# Recognizing a Proline-Rich, Charged Surface on a tRNA Methyltransferase

A surface that mixes prolines with charged side chains poses a double problem. Proline rings offer only small nonpolar patches, while nearby carboxylates are costly to strip of water unless they receive a polar partner. Here a 90-residue minibinder meets such a site, formed mostly by loops, on a putative tRNA (cytidine(34)-2'-O)-methyltransferase from a Cloacimonadota bacterium. Every structure and binding effect described is computed, not measured.

Target sequence: MEKIQIALIEPEIPGNTGSIARTCVATDTFLTIVGPIPFDISDKQVRRAGLDYWPHLRHEYLNSFEEFLKKYQNRRLILTSARLGENYSDFKFQKGDILLMGKETMGIEKGFLHSGKHPVVHLPMWGETRSLNLANASTVFLYEAYRQLGFGV

Starting binder: EDEDEDEDEDEYWKEKEKKFKEEYKKMAKKFKKYLKKNPNIKEILKELKEKAEGKFGDDYEKLSPKERFLKFWARLKPFYYLYNKIFKNQ

Predicted starting complex, target first:
């Protein structure tokens, strides 16, 4: 697999996951959802955000972050943060990168984020907010990666 | 996410909390049976159960149903994690 992949680590708000799924269908991006999570595909808010696109979604569910790390131990993981790491527009994405998005309430676990083992990127923010909506941030990251690597390929 | 477009969002989150309280009860029963033959997890299970069933502070009543559910879920998540590890055998 040479395309960008996105992984949601323990997402908490079903509407965001549904919206991200729609973006993934639009860009032919493989979506990994890493549990435990407090909803499933039948959830009303997931269906409302992405019902028509769900049959076209290439995706998987993994039961834990430990399982995710084991499965993808040979892939480059790009961690996201509200504040840490490089400005996303300066970061050079590569084919096969997996973009990791953290949970809405806390982002990616701090110990993992600070481990120094993986690149970290952020979206610059110069207004009065501390973070962006998970689905909005995911879309911006994905489209920048595809801008660098080529749309449609 | 700051979505205000769902007309019954509060009721959605209240019902979700009710569903997960019932699921917790079912999982707790399953752990009780498992513990009889597998006492090595007794202390970990006790700690997780105390967290899941503990009372919230005074400010909990001031939170929205969504905020309440997310705090409840944070307490429940380690319990779900252990449950999946033991009973899903994955």

From the binder's first helix, Y12 and K16 engage target D43, and F20 rests on target P38. From its fourth helix, F69, W73 and Y81 cover target P36 to P38, while K77 pairs with target E10. Each candidate is made from, and compared with, the parent sequence, meaning the best design so far.

## Y12->F

When introduced into this binder, Y12->F is predicted to impair binding severely. Phenylalanine still lies against target Q45, but the hydrogen bond and packing with target D43 disappear. Since only a hydroxyl is removed, its bond to the aspartate is the likely source of tyrosine's advantage.

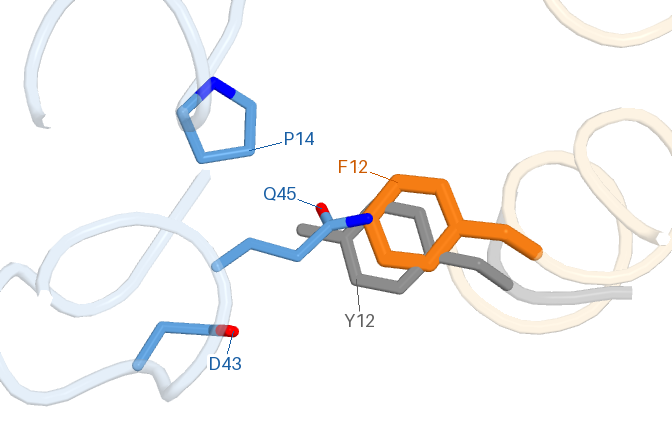
Y12->F beside target P14, D43 and Q45, with the old side chain gray, the new one orange and target residues blue. The close-ups each come from a single predicted structure, whose polar contacts are dashed; the text follows the consensus of the predictions, so the two can differ.

## L70->F and Y80->H

When you put L70->F and Y80->H into the fourth helix, predicted affinity falls. Both positions go from glancing contact to real packing, F70 against target E12 and I13, and H80 against target P36. New polar links form elsewhere, but binder K66 leaves target I13 and binder Y81 leaves target S64. The additions may displace more useful contacts, though neither edit can be blamed alone.

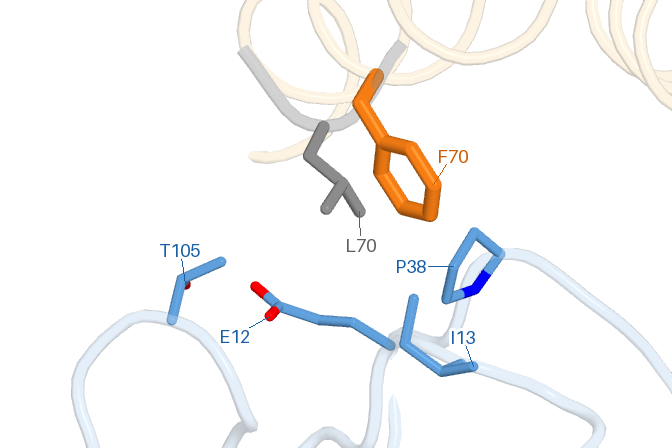
L70->F with target E12, I13, P38 and T105.

## Y80->F and K88->F

Y80->F with K88->F raises a flag for a large predicted affinity loss. In the parent sequence, Y80 grazes target P36, and K88, at the end of the fourth helix, has no lasting partner. The candidate cannot be placed reliably on the target, and these sparse contacts do not explain why.

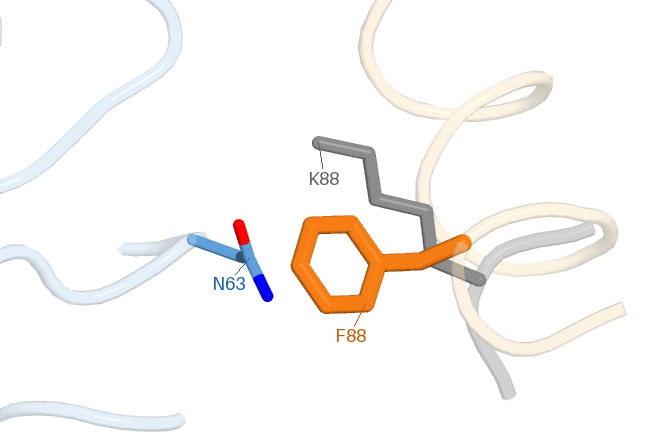
K88->F near target N63, with the candidate laid onto the parent's pose.

## K77->M

K77->M leaves the binder's modelled hold looser than that of the parent sequence. Methionine preserves the contact with target P36 and removes a positive charge near target K103, but gives up the salt bridge to target E10. That attraction appears to be worth more than relief from the repulsion.

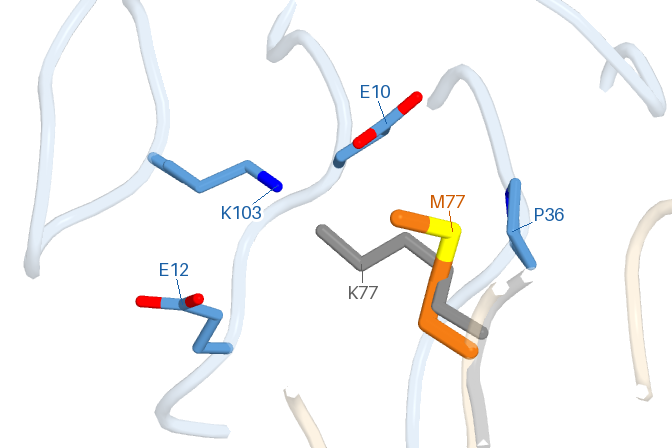
K77->M with target E10, E12, P36 and K103.

## E5->D and Y81->F

If E5->D and Y81->F are introduced, the computed verdict is essentially no change. The shorter acid in the binder's N-terminal loop still pairs with target R48, and F81 lies against target P36 and S64 as tyrosine does. Both edits seem to preserve the relevant chemistry, and neither is kept.

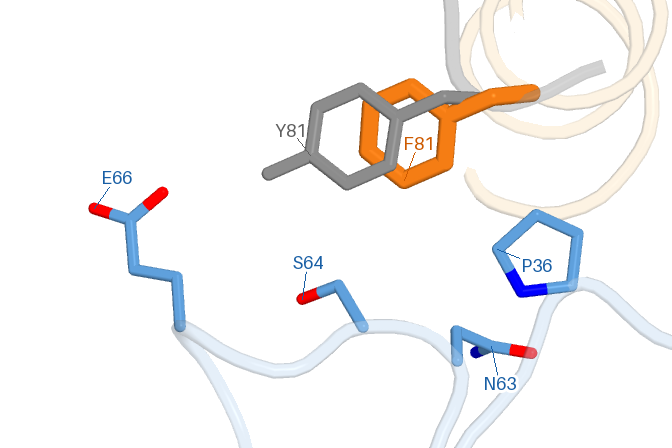
Y81->F with target P36, N63, S64 and E66.

## D6->Y and Y81->Q

Introduced together, D6->Y and Y81->Q have no appreciable effect on predicted binding. Binder position 6 has no stable partner before or after. Q81 stays on target P36 and exchanges contact with target S64 for a hydrogen bond to target E10, suggesting that an aromatic ring is dispensable here. The parent sequence stays.

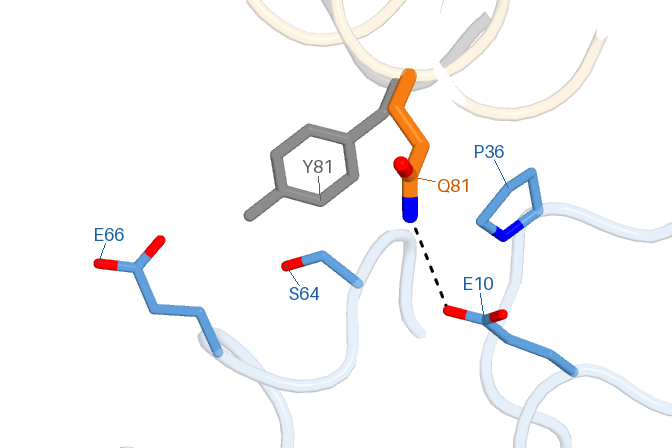
Y81->Q with target E10, P36, S64 and E66.

## E1->Q

When you put E1->Q into the binder, predicted affinity holds about level. Neither the acid nor the amide engages the target steadily, so this terminal charge probably matters little. The edit is not retained.

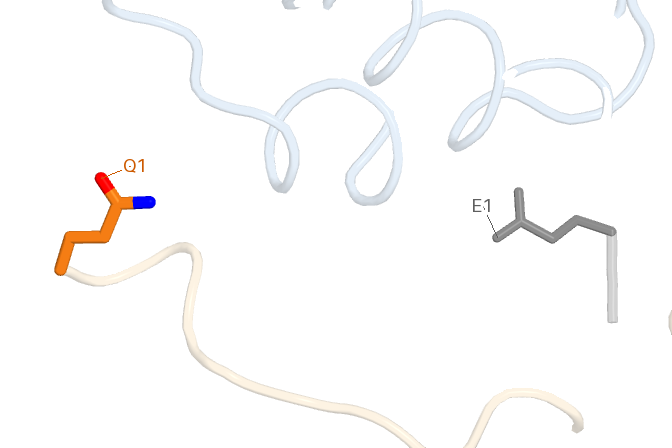
E1->Q, with the old binder laid onto the new pose and no target residue near enough to draw.

## F20->N and Y81->R

The flag on F20->N with Y81->R is a predicted affinity gain. N20 still touches target P38 and now hydrogen-bonds to its backbone, a role that binder K16 relinquishes. R81 stays against target P36 and forms a salt bridge to target E10, despite the nearby positive charge of target K103.

Binder K77 also leaves target P36 and gains a bridge to target E12, while binder N84 and K88 reach target N63. Each new side chain adds a polar interaction while retaining proline contact, a plausible basis for the gain, although their shares cannot be separated. Both enter the parent sequence.

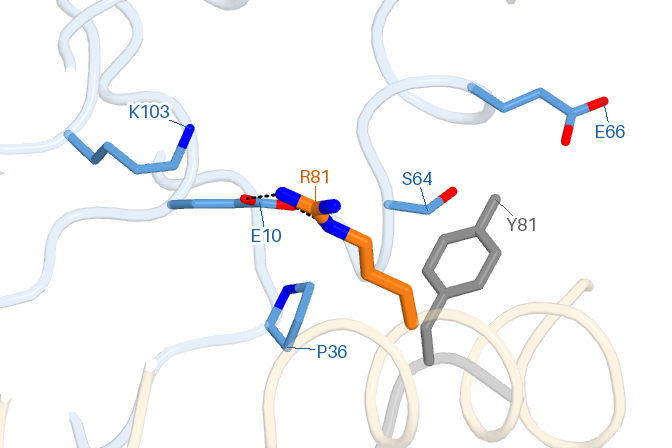
Y81->R with target E10, P36, S64, E66 and K103.

## F69->Y and W73->K

F69->Y and W73->K leave the modelled hold far looser. In the parent sequence, F69 meets target P38 and the broad indole of W73 spans target P36, I37 and P38. No dependable binding geometry emerges for the candidate. Replacing that nonpolar cover with a flexible, charged chain is a likely cause, but the added hydroxyl may contribute.

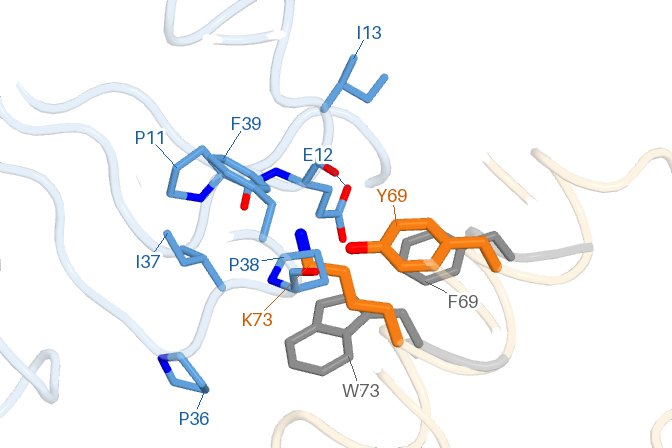
W73->K and F69->Y laid onto the parent's pose, with target P11, E12, I13, P36, I37, P38 and F39.

## Y12->I and K88->R

If Y12->I and K88->R are introduced, the predicted verdict is severe impairment. Y12 contacts target P14, D43 and Q45 and hydrogen-bonds to the aspartate, whereas the shorter, branched isoleucine only brushes Q45. R88 nearly loses target N63, which K88 holds through packing and a backbone hydrogen bond. The binder shifts on the target, and either loss could be responsible.

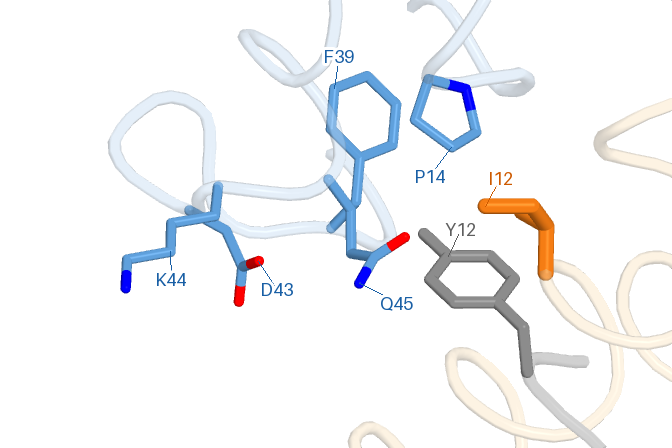
Y12->I with target P14, F39, D43, K44 and Q45.

## Y12->F and N20->F

When introduced into the parent sequence, Y12->F and N20->F impair computed binding. F12 keeps target P14 and Q45 but loses target D43. F20, a return to the starting residue, touches target P38 without bonding to its backbone. Nonpolar contact apparently cannot replace the hydrogen bonds, though the cost of each edit is unresolved.

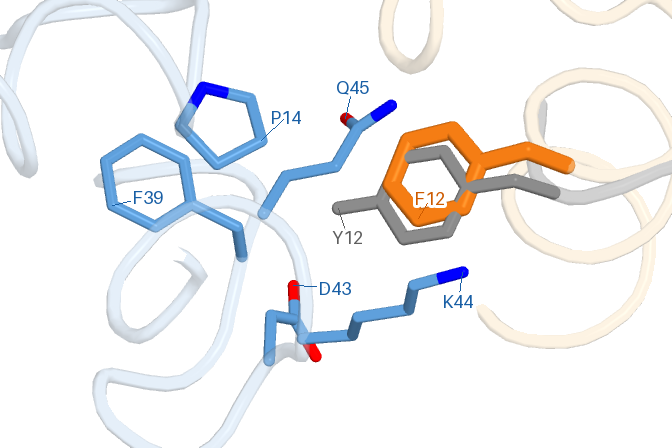
Y12->F with target P14, F39, D43, K44 and Q45.

## L70->A

When you put L70->A into the binder, predicted affinity falls sharply. Leucine only skims target E12, I13 and T105, yet with alanine the complex has no well-defined arrangement. Such light contacts hardly explain the loss. Leucine may fill space at the interface or support the binder's own fold.

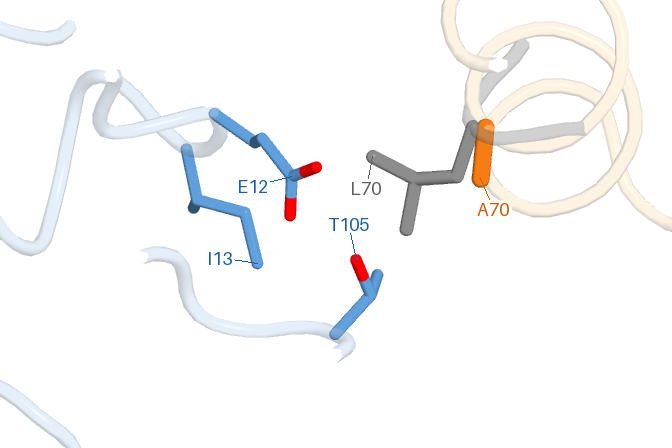
L70->A laid onto the parent's pose, with target E12, I13 and T105.

## E9->K and F69->R

E9->K with F69->R is flagged for a large predicted affinity loss. E9, in the first helix, lies at the fringe of target Q45, while F69 rests on target P38. The candidate's placement becomes uncertain. Arginine may be a poor substitute for a phenyl ring against proline, but the accompanying charge reversal prevents a firm assignment.

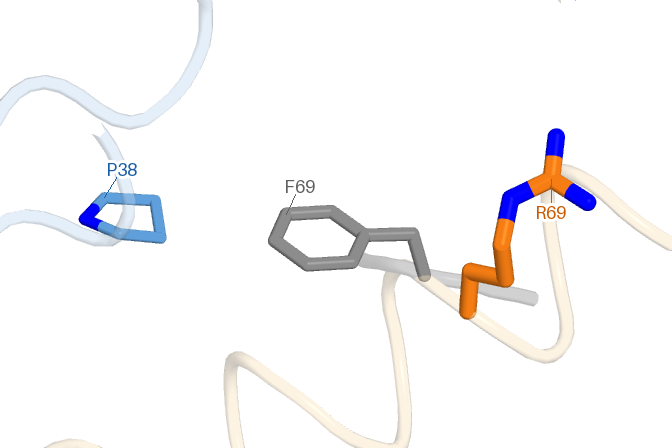
F69->R laid onto the parent's pose, with target P38.

## M27->V and Y80->F

M27->V and Y80->F leave the modelled hold tighter. Position 27, in the first helix, has no persistent target contact with either side chain. F80 sits on target P36, as Y80 does in this parent, and binder Y12 loses contact with target P14. The contacts do not account for the gain.

Both edits are carried forward. The result casts suspicion on K88->F in the earlier pairing with Y80->F, although the parent sequences differ.

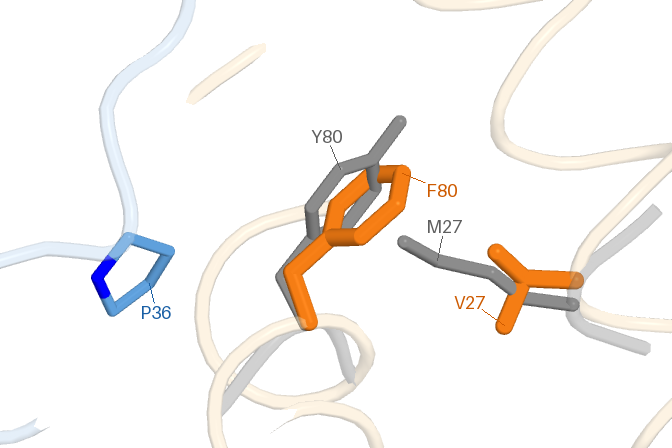
Y80->F and M27->V, with target P36.

## Y12->S and R81->I

If Y12->S and R81->I are introduced, the computed verdict is a large impairment. The candidate has no trustworthy bound orientation. Serine has a hydroxyl but is probably too short to reproduce tyrosine's bond to target D43 and its packing along target K44 and Q45. Isoleucine cannot replace the salt bridge from R81 to target E10. Either change, or both, could matter.

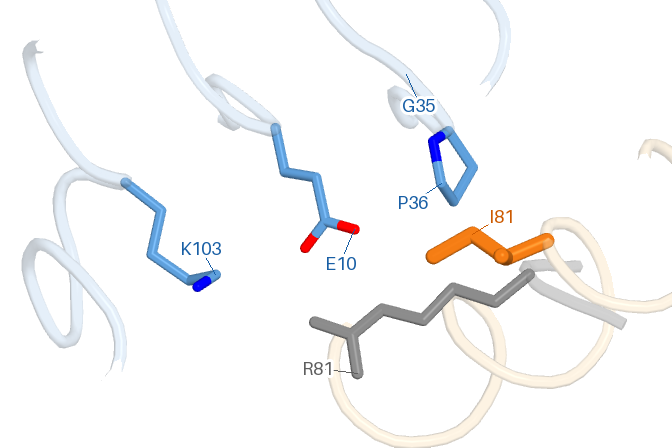
R81->I laid onto the parent's pose, with target E10, G35, P36 and K103.

## K77->R

When introduced into this binder, K77->R is predicted to improve binding. Lysine forms salt bridges to target E10 and E12. Arginine keeps the latter and lies against target E10 and K103, despite sharing that lysine's charge. Binder R81 gains a bridge to target E109, and binder L70 settles against target I13. The broad guanidinium group may organize this acidic region better, while retaining the charge that methionine lacks. The edit is kept.

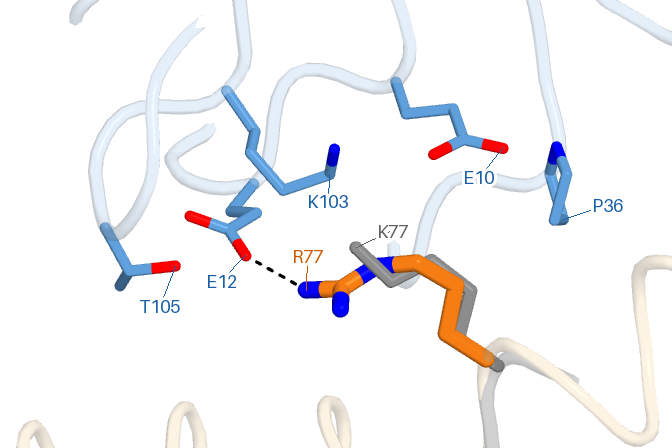
K77->R with target E10, E12, P36, K103 and T105.

## The resulting design

The best design carries F20->N, M27->V, K77->R, Y80->F and Y81->R. Its predicted binding is far better than that of the starting binder, and its interface is modelled with confidence.

Final binder: EDEDEDEDEDEYWKEKEKKNKEEYKKVAKKFKKYLKKNPNIKEILKELKEKAEGKFGDDYEKLSPKERFLKFWARLRPFFRLYNKIFKNQ

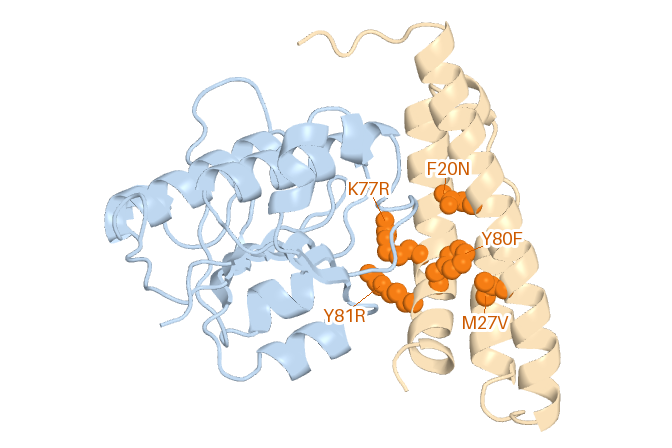
The final complex, with the target pale blue, the binder pale orange and side chains that differ from the start as orange spheres.

## What this target wants from a binder

The predictions favor aromatic cover over target P36 to P38, supplied by binder F69, W73 and F80, although the evidence comes from paired edits. Beside it, they favor long, positive side chains at binder positions 77 and 81, facing target E10, E12 and E109. At 77, arginine outperforms lysine, which outperforms methionine.

On the first helix, the preference is for side chains that both pack and donate a hydrogen bond: Y12 for target D43 and, less directly established, N20 for the backbone of target P38. Binder L70 is best retained beside target I13, and binder N84 and K88 extend the interface to target N63.

The predictions disfavor removing the hydroxyl of Y12, shrinking L70 to alanine or neutralizing position 77. Candidates with a charged residue in place of F69 or W73 also fare badly, while the edits tried in the N-terminal loop make little difference.